Biochemist: The target is a bacterial nucleotidyltransferase: MMDDDLDIRWKQRFQNFEKSLKLLEGALAVRSPDIYQRAGMIQFFETTFELSWKMMKDYFEAEGFSDVKSPRAAIKQGFESGLLQEGHAWMELLKDRNLTAHTYDEETAEKVEKLIEGKYIPIIRDLHETFKKLNDA

The starting binder is an antibody Fv: VH: QVQLVQSGAEVKKPGASVKVSCKAFGYTDTGYAIHWVRQAPGQGLEWVGWIVIGSGFTRYAQKFQGRVTMTRDTSISTAYMELSRLRSDDTAVYYCARSRFVIPQKLDSWGQGTMVTVSS VL: DIQMTQSPSSVSASVGDRVTIACQASQYISNRVNWYQQRPGKAPQLLIYKTRNLHSGVPSRFSGSGSGTDFTLTINSLQPEDFATYYCQQYSLEDLTFGGGTKLEIK

A model of the two together, with the target as the first chain:
């Protein structure tokens, strides 16, 4: 096999990213969610984001670039390399994720849910399509 | 099959500008980059810069910083390179080439080349 | 800028020969090297990417190797269509650099 056999890490991360995104999408499809369902949706969002930037990190490492050591670095390099089309929106996603990650305030949870569904799901789906093409290549 | 078709040959005087176009056929997404690479007569390949088509993000080789501008129009799948303040040593064939993503930066499709001649 | 020093600048060889072309980077670049073939009057064509991966449609007589700073392109059992100029190319997140080229001529 070729050096590309060392790419197993980001491909495994991609599989987990796909599973987490499916769970997030399923949670967002629930009409009139209760507080437990909303909390689960936020957890799936947090997990999906964590997997997205680590997937990009693993991809860059497989390409010999080892300087991606934070979500912010992954978003910056992802945008500059064309993995991410919407660099500003991903930076806003990171900010909003940080603001809500440690709160159980229901008003904040509802605001985050609306942002996830309306604003962040589309850019996460774009990343999924990009990595699906990379994985299928 | 991806195909890149460039604009025709240009003859320019020193101090002028030239704008070369590169139209992509055979795909509709914007998840690629267009690189510009030039080759002076009898010389090797020299990278000029790139543009990420989806975002418009650009990088230029240091030698061309301040003289080159790369743009694109995604509605017609076309990238452009404009080189200003031309000198005789800018005489070269200018190629556009595609990479599917900036990483790996493999140039897997090339245009036919555009001859730019700069002479007094 | 990372410089790529390519050697030899030209080589004469016969059909059936084995030819090795070398490329040296001015600093560590892991495996980020591509190789291109250019026939006279034509655009370059990708042969090998990421040091050793053959691009689609490239004959198996072409192979690449190396890591770090030293890279090679090997052509086994030369064919008439292989007489061309060959370029190595490094890439980073910020730029690309080509080697000076190796002209492969029929002896």

Where does it sit?

Structural biologist: Across a patch of helices and loops. I number each chain sequentially, marking heavy-chain residues H: and light-chain residues L:, and leaving target residues unprefixed. H:I103 and L:L93 meet the aromatic F60 and F65, while CDR-H2 lies against F79, E80 and G82. Polar contacts reach the acidic D3, E63 and E80 and the basic K133. All structures and outcomes here come from computation, not measurement.

Biochemist: For the first step, does H:F101→N make the binder stick better?

Structural biologist: No, predicted binding stays roughly where it was. This CDR-H3 phenylalanine rests on T130 and L134, and the smaller asparagine reaches only L134. The ring seems dispensable, but with no gain, the starting design remains the incumbent, our best so far.

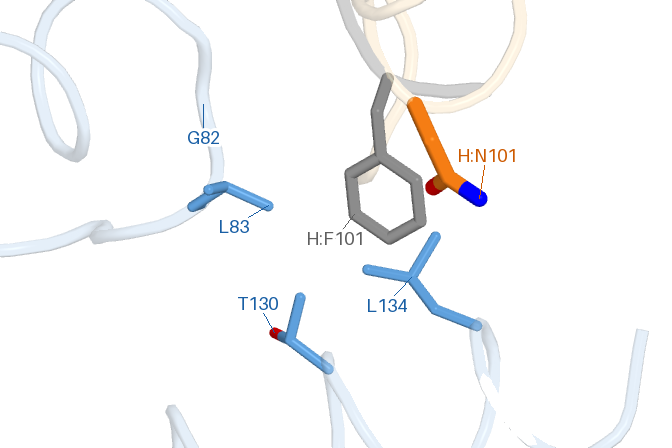
H:F101→N near T130 and L134, with the old side chain gray, the new one orange and target residues blue. The close-ups each come from a single predicted structure, whose polar contacts are dashed; the text goes by what most predictions agree on, which may be fewer bonds.

Biochemist: Is the L:L93→N variant a stronger binder?

Structural biologist: No, it is predicted to be far weaker. The CDR-L3 leucine nestles against F60, F65 and Q77, and with asparagine no reliable binding pose emerges. The two are similar in size, so the likely problem is burying a polar amide against aromatic rings.

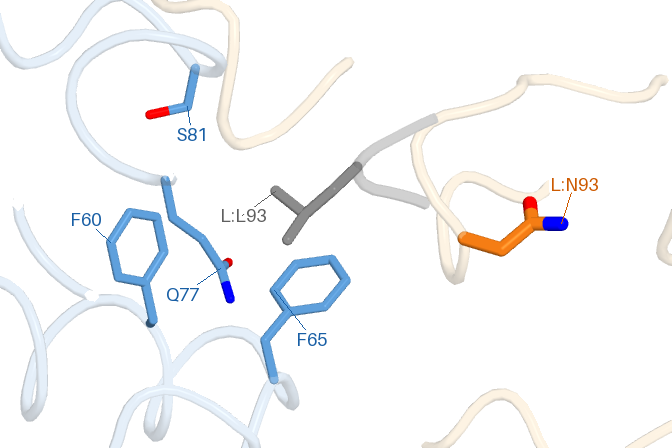
L:L93→N laid onto the earlier design's pose, beside F60, F65 and Q77.

Biochemist: How does L:S92→R affect the thermodynamic favourability of binding?

Structural biologist: It is essentially unaffected in the prediction, so serine stays. This CDR-L3 serine only grazes F65, whereas arginine hydrogen-bonds to the A62 backbone and the pose shifts. H:T30 gains a hydrogen bond to Q85, and L:R32 engages D7 and the A62 backbone. Meanwhile H:R59 loses E80, H:I103 loses S81 and L:N31 loses D3. The gains and losses appear to cancel.

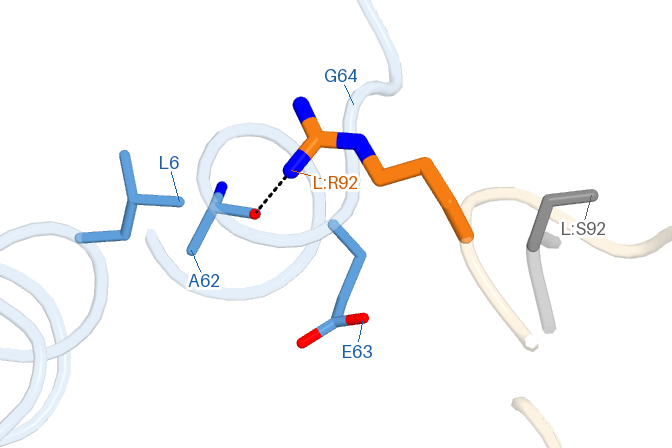
L:S92→R near A62, E63 and G64, with the old binder laid onto the new pose.

Biochemist: Would you keep H:S55→T or drop it?

Structural biologist: Either way; modelled binding hardly shifts, and the incumbent stands. The CDR-H2 serine touches F79. Threonine retains the hydroxyl, adds a methyl group and also touches Q85, to no evident benefit.

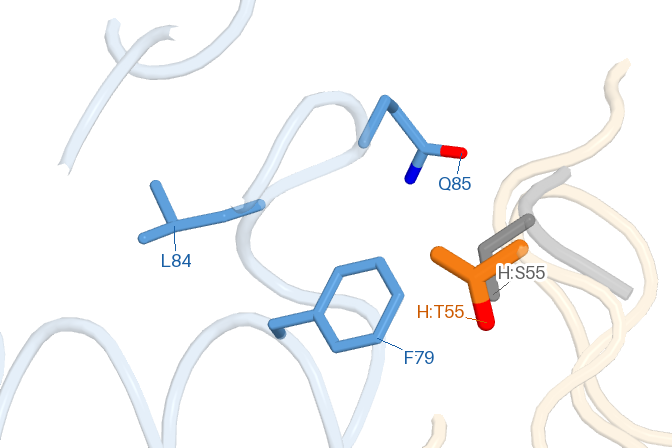
H:S55→T beside F79, L84 and Q85.

Biochemist: Does H:I103→H help the binder stick?

Structural biologist: No, it makes predicted binding worse. This CDR-H3 isoleucine sits among Y59, F60, E63, F65 and S81, with its backbone hydrogen-bonded to Y59. The histidine variant cannot be placed with confidence. A flat, polar ring probably suits this largely hydrophobic pocket poorly.

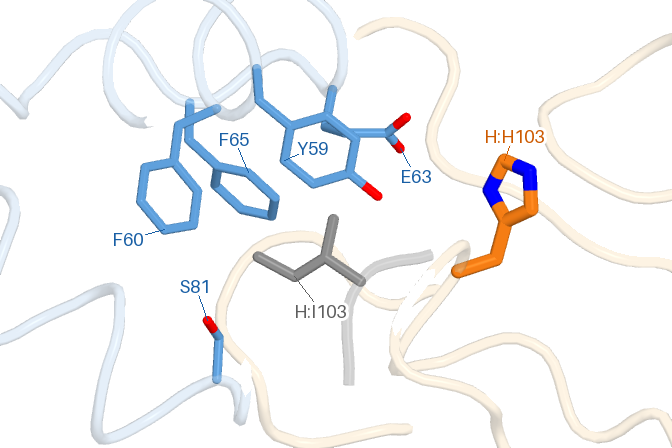
H:I103→H laid onto the earlier design's pose, among Y59, F60, E63, F65 and S81.

Biochemist: Does H:V102→F give a stronger binder?

Structural biologist: No, it is expected to bind about as well. The CDR-H3 valine touches S81, while phenylalanine reaches G82, L83, T130 and L134 instead. There is room for a ring, but the wider contact brings no clear advantage, so valine stays.

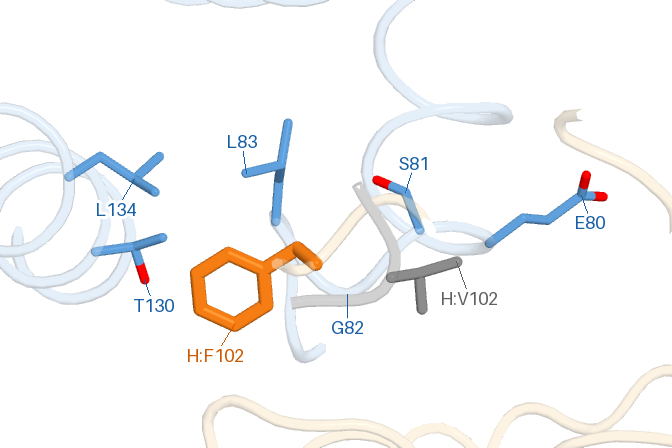
H:V102→F with S81, G82, L83, T130 and L134.

Biochemist: What does H:I103→G do to the favourability of binding?

Structural biologist: It goes down sharply in the prediction, and no convincing pose remains. Glycine could still offer the backbone hydrogen bond to Y59, but has no side chain to lay against Y59, F60 and F65. It presumably empties the pocket and may loosen the loop.

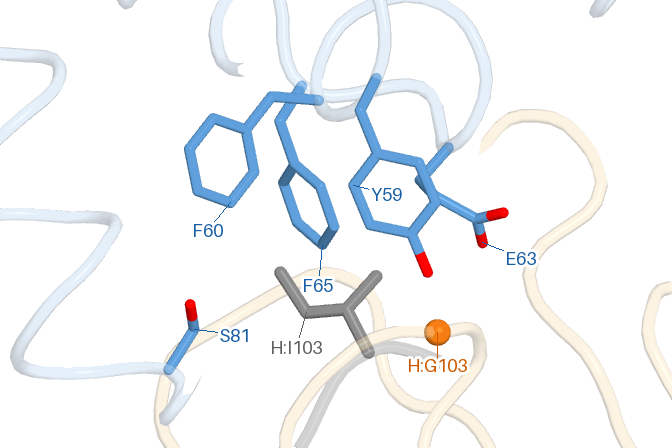
H:I103→G laid onto the earlier design's pose, with Y59, F60 and F65.

Biochemist: Would you keep or drop L:R32→L?

Structural biologist: Drop it; computed binding suffers badly. The CDR-L1 arginine lies against F65 and hydrogen-bonds to the G64 backbone, and leucine leaves the pose unresolved. This spot seems to need arginine's reach and polar tip as well as its hydrocarbon stem.

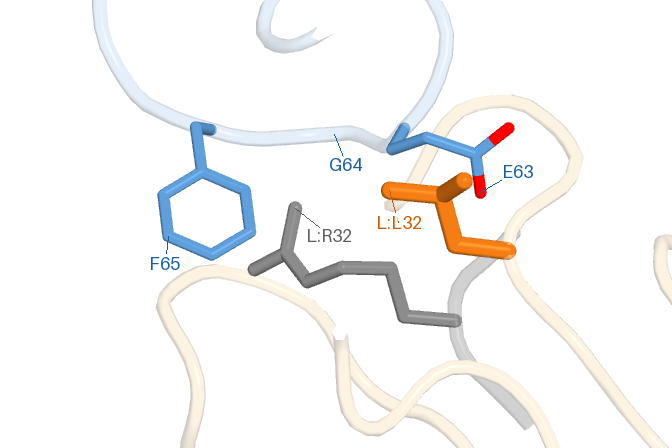
L:R32→L beside E63, G64 and F65.

Biochemist: Does the binder hold on better with H:R59→H?

Structural biologist: No, binding is predicted to worsen. This CDR-H2 arginine forms a salt bridge with E80, and the histidine variant has no dependable pose. Shorter and mostly uncharged, histidine probably cannot maintain that pairing.

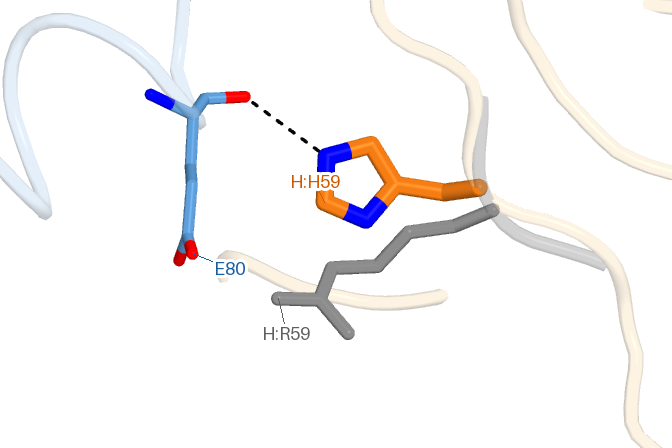
H:R59→H next to E80.

Biochemist: Is the H:W50→M variant any stronger?

Structural biologist: No, it binds about as well in the model. The CDR-H2 tryptophan only brushes E80, and methionine makes no persistent target contact. There is apparently little to lose at the interface, and the incumbent is unchanged.

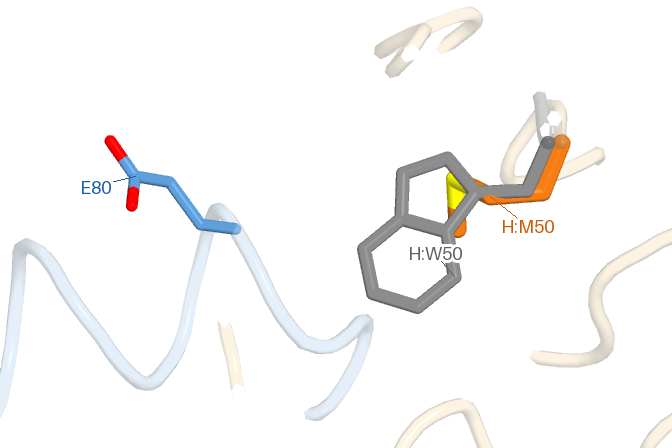
H:W50→M near E80.

Biochemist: How does the favourability of binding respond to L:N31→R?

Structural biologist: It goes up in the prediction, and this variant becomes the incumbent. The CDR-L1 asparagine hydrogen-bonds to D3, in a loop near the start of the target chain. Arginine both rests against D3 and forms a salt bridge with it. Giving that carboxylate a positive partner plausibly explains the gain.

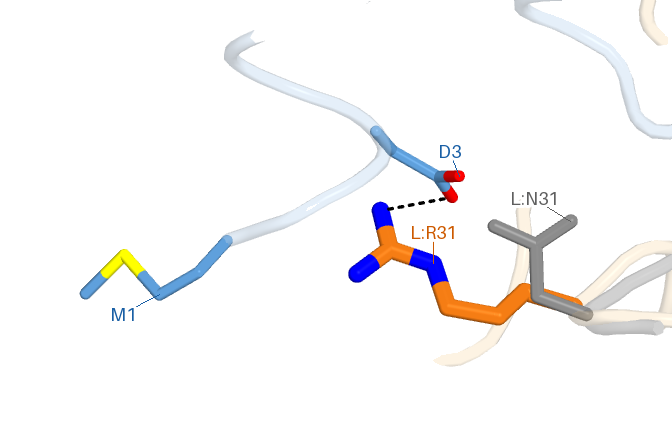
L:N31→R with M1 and D3.

Biochemist: On that background, would you keep H:S55→L?

Structural biologist: Drop it; predicted binding suffers greatly. In this incumbent, the serine touches F79 and Q85 and makes a backbone hydrogen bond to Q85. Leucine yields no trustworthy pose, perhaps because it is too bulky and nonpolar to sit so near the target's backbone.

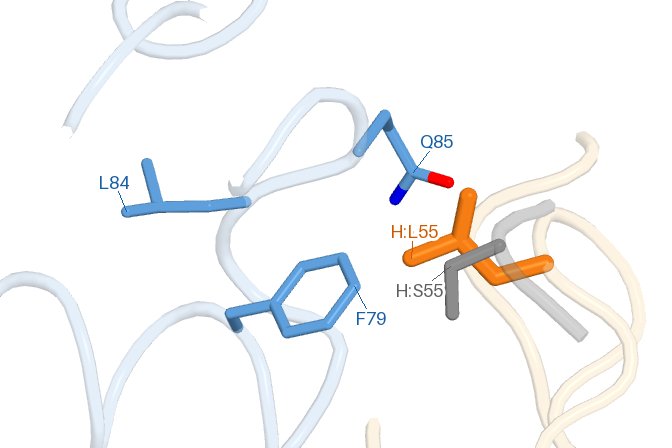
H:S55→L beside F79, L84 and Q85.

Biochemist: Does H:S55→Y make it stick better?

Structural biologist: No, it makes modelled binding far worse. The serine's contacts with F79 and Q85 again give way to an uncertain pose. Tyrosine has a hydroxyl, but at the end of a large ring. Since threonine is tolerated, this suggests limited space.

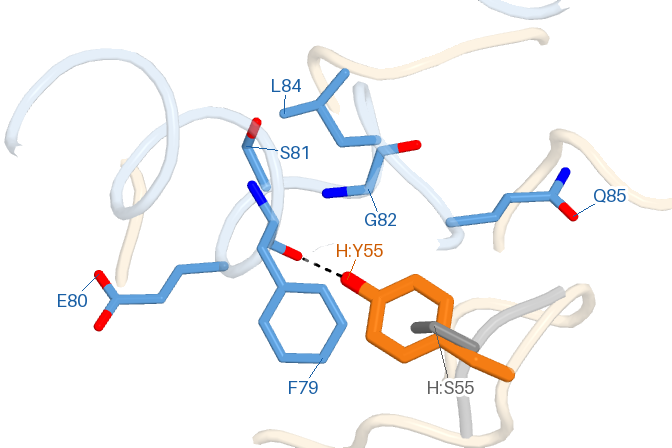
H:S55→Y with F79, E80, G82, L84 and Q85.

Biochemist: Is the H:D29→W variant a stronger binder?

Structural biologist: No, it is computed to bind about as well, so aspartate stays. This CDR-H1 residue forms a salt bridge with K133, while tryptophan finds no stable partner. The contacts don't explain why losing the bridge costs so little.

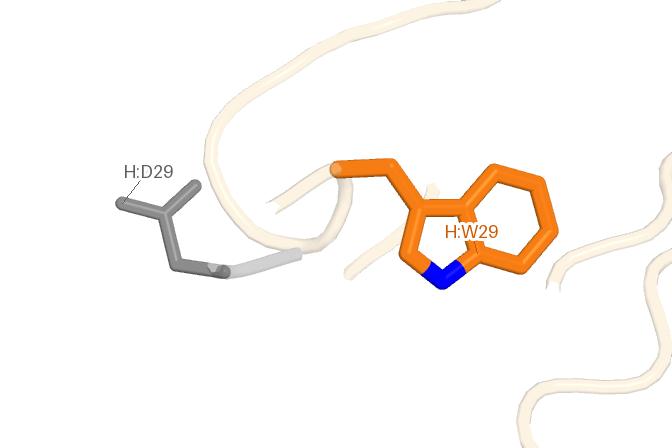
H:D29→W with the old binder laid onto the new pose and no target residue close enough to draw.

Biochemist: How does H:G31→L affect the favourability of binding?

Structural biologist: It is predicted to rise, and the mutation joins L:N31→R in the incumbent. The CDR-H1 glycine has no lasting target contact, whereas leucine leans on K133, probably along the lysine's hydrocarbon stem. A close approach between H:R100 and K133, both positive, also disappears. Added packing and reduced repulsion could each contribute.

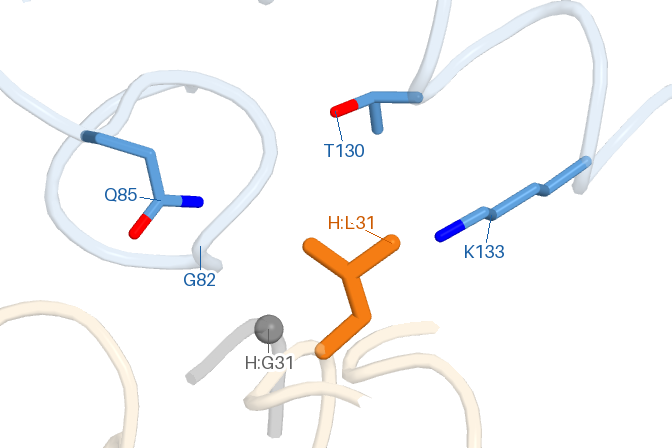
H:G31→L with G82, Q85, T130 and K133.

Biochemist: Would you keep H:I103→L or drop it?

Structural biologist: Either way; expected binding is about level, so isoleucine stays. Leucine preserves the backbone hydrogen bond to Y59 and the packing against Y59, F60 and E63. It trades S81 for F65, while H:P104 loses contact with E63. Set beside histidine and glycine, this suggests the pocket needs an aliphatic side chain of this size, with either branching.

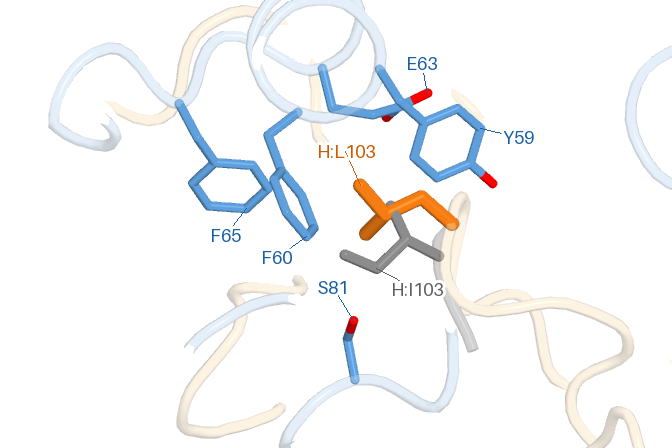
H:I103→L among Y59, F60, E63, F65 and S81.

Biochemist: Does H:S55→N make the binder stick better?

Structural biologist: Yes, it improves predicted binding and is carried forward. In the current incumbent, the serine touches only F79. Asparagine lies against F79 and Q85 and hydrogen-bonds to the backbones of F79 and L84, although H:P104 loses its E63 contact. A compact amide seems to make bonds that serine and threonine cannot, without the bulk of leucine or tyrosine.

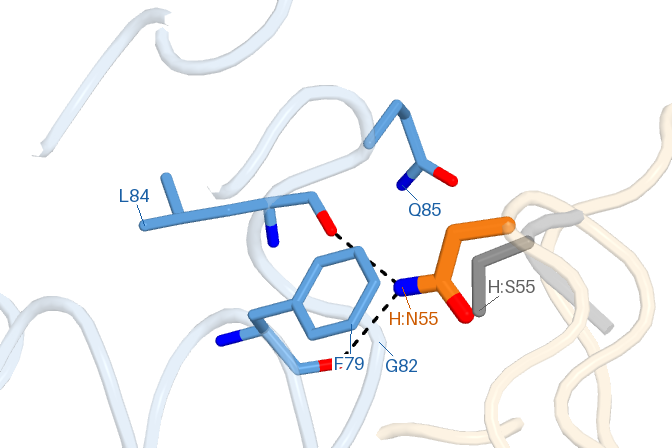
H:S55→N with F79, G82, L84 and Q85.

Biochemist: Which design is best overall?

Structural biologist: The one carrying L:N31→R/H:G31→L/H:S55→N, which has a confidently modelled interface and is predicted to bind far better than the start.

Its sequence is: VH: QVQLVQSGAEVKKPGASVKVSCKAFGYTDTLYAIHWVRQAPGQGLEWVGWIVIGNGFTRYAQKFQGRVTMTRDTSISTAYMELSRLRSDDTAVYYCARSRFVIPQKLDSWGQGTMVTVSS VL: DIQMTQSPSSVSASVGDRVTIACQASQYISRRVNWYQQRPGKAPQLLIYKTRNLHSGVPSRFSGSGSGTDFTLTINSLQPEDFATYYCQQYSLEDLTFGGGTKLEIK

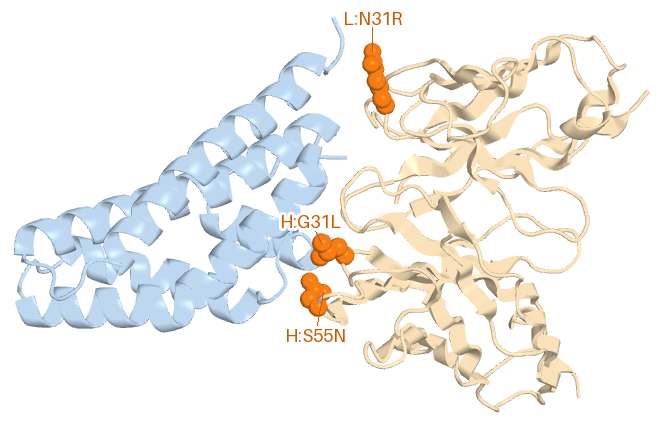
The whole final complex, with the target pale blue, the binder pale orange and side chains that differ from the start as orange spheres.

Biochemist: So what does this target want from a binder?

Structural biologist: The predictions favour aliphatic side chains against the aromatic patch around F60 and F65: isoleucine or leucine at H:103, and leucine at L:93. Around that core, they favour arginine at L:32, reaching the target backbone beside F65, and at H:59, pairing with E80.

They also favour leucine at H:31 against K133, asparagine at H:55 for the F79 and L84 backbones, and arginine at L:31. That arginine's bridge to D3 is not among the final design's contacts, so its role there is less certain. H:F57, L:K50 and L:Y91 also meet the target in the final complex, but no step tests them.

On this evidence, avoid polar replacements or lost bulk in the hydrophobic core, shorter uncharged substitutes for L:R32 and H:R59, and large side chains at H:55. The mutations at H:29, H:50, H:101, H:102 and L:92 hardly change predicted binding, so touching more of the target is not enough in itself.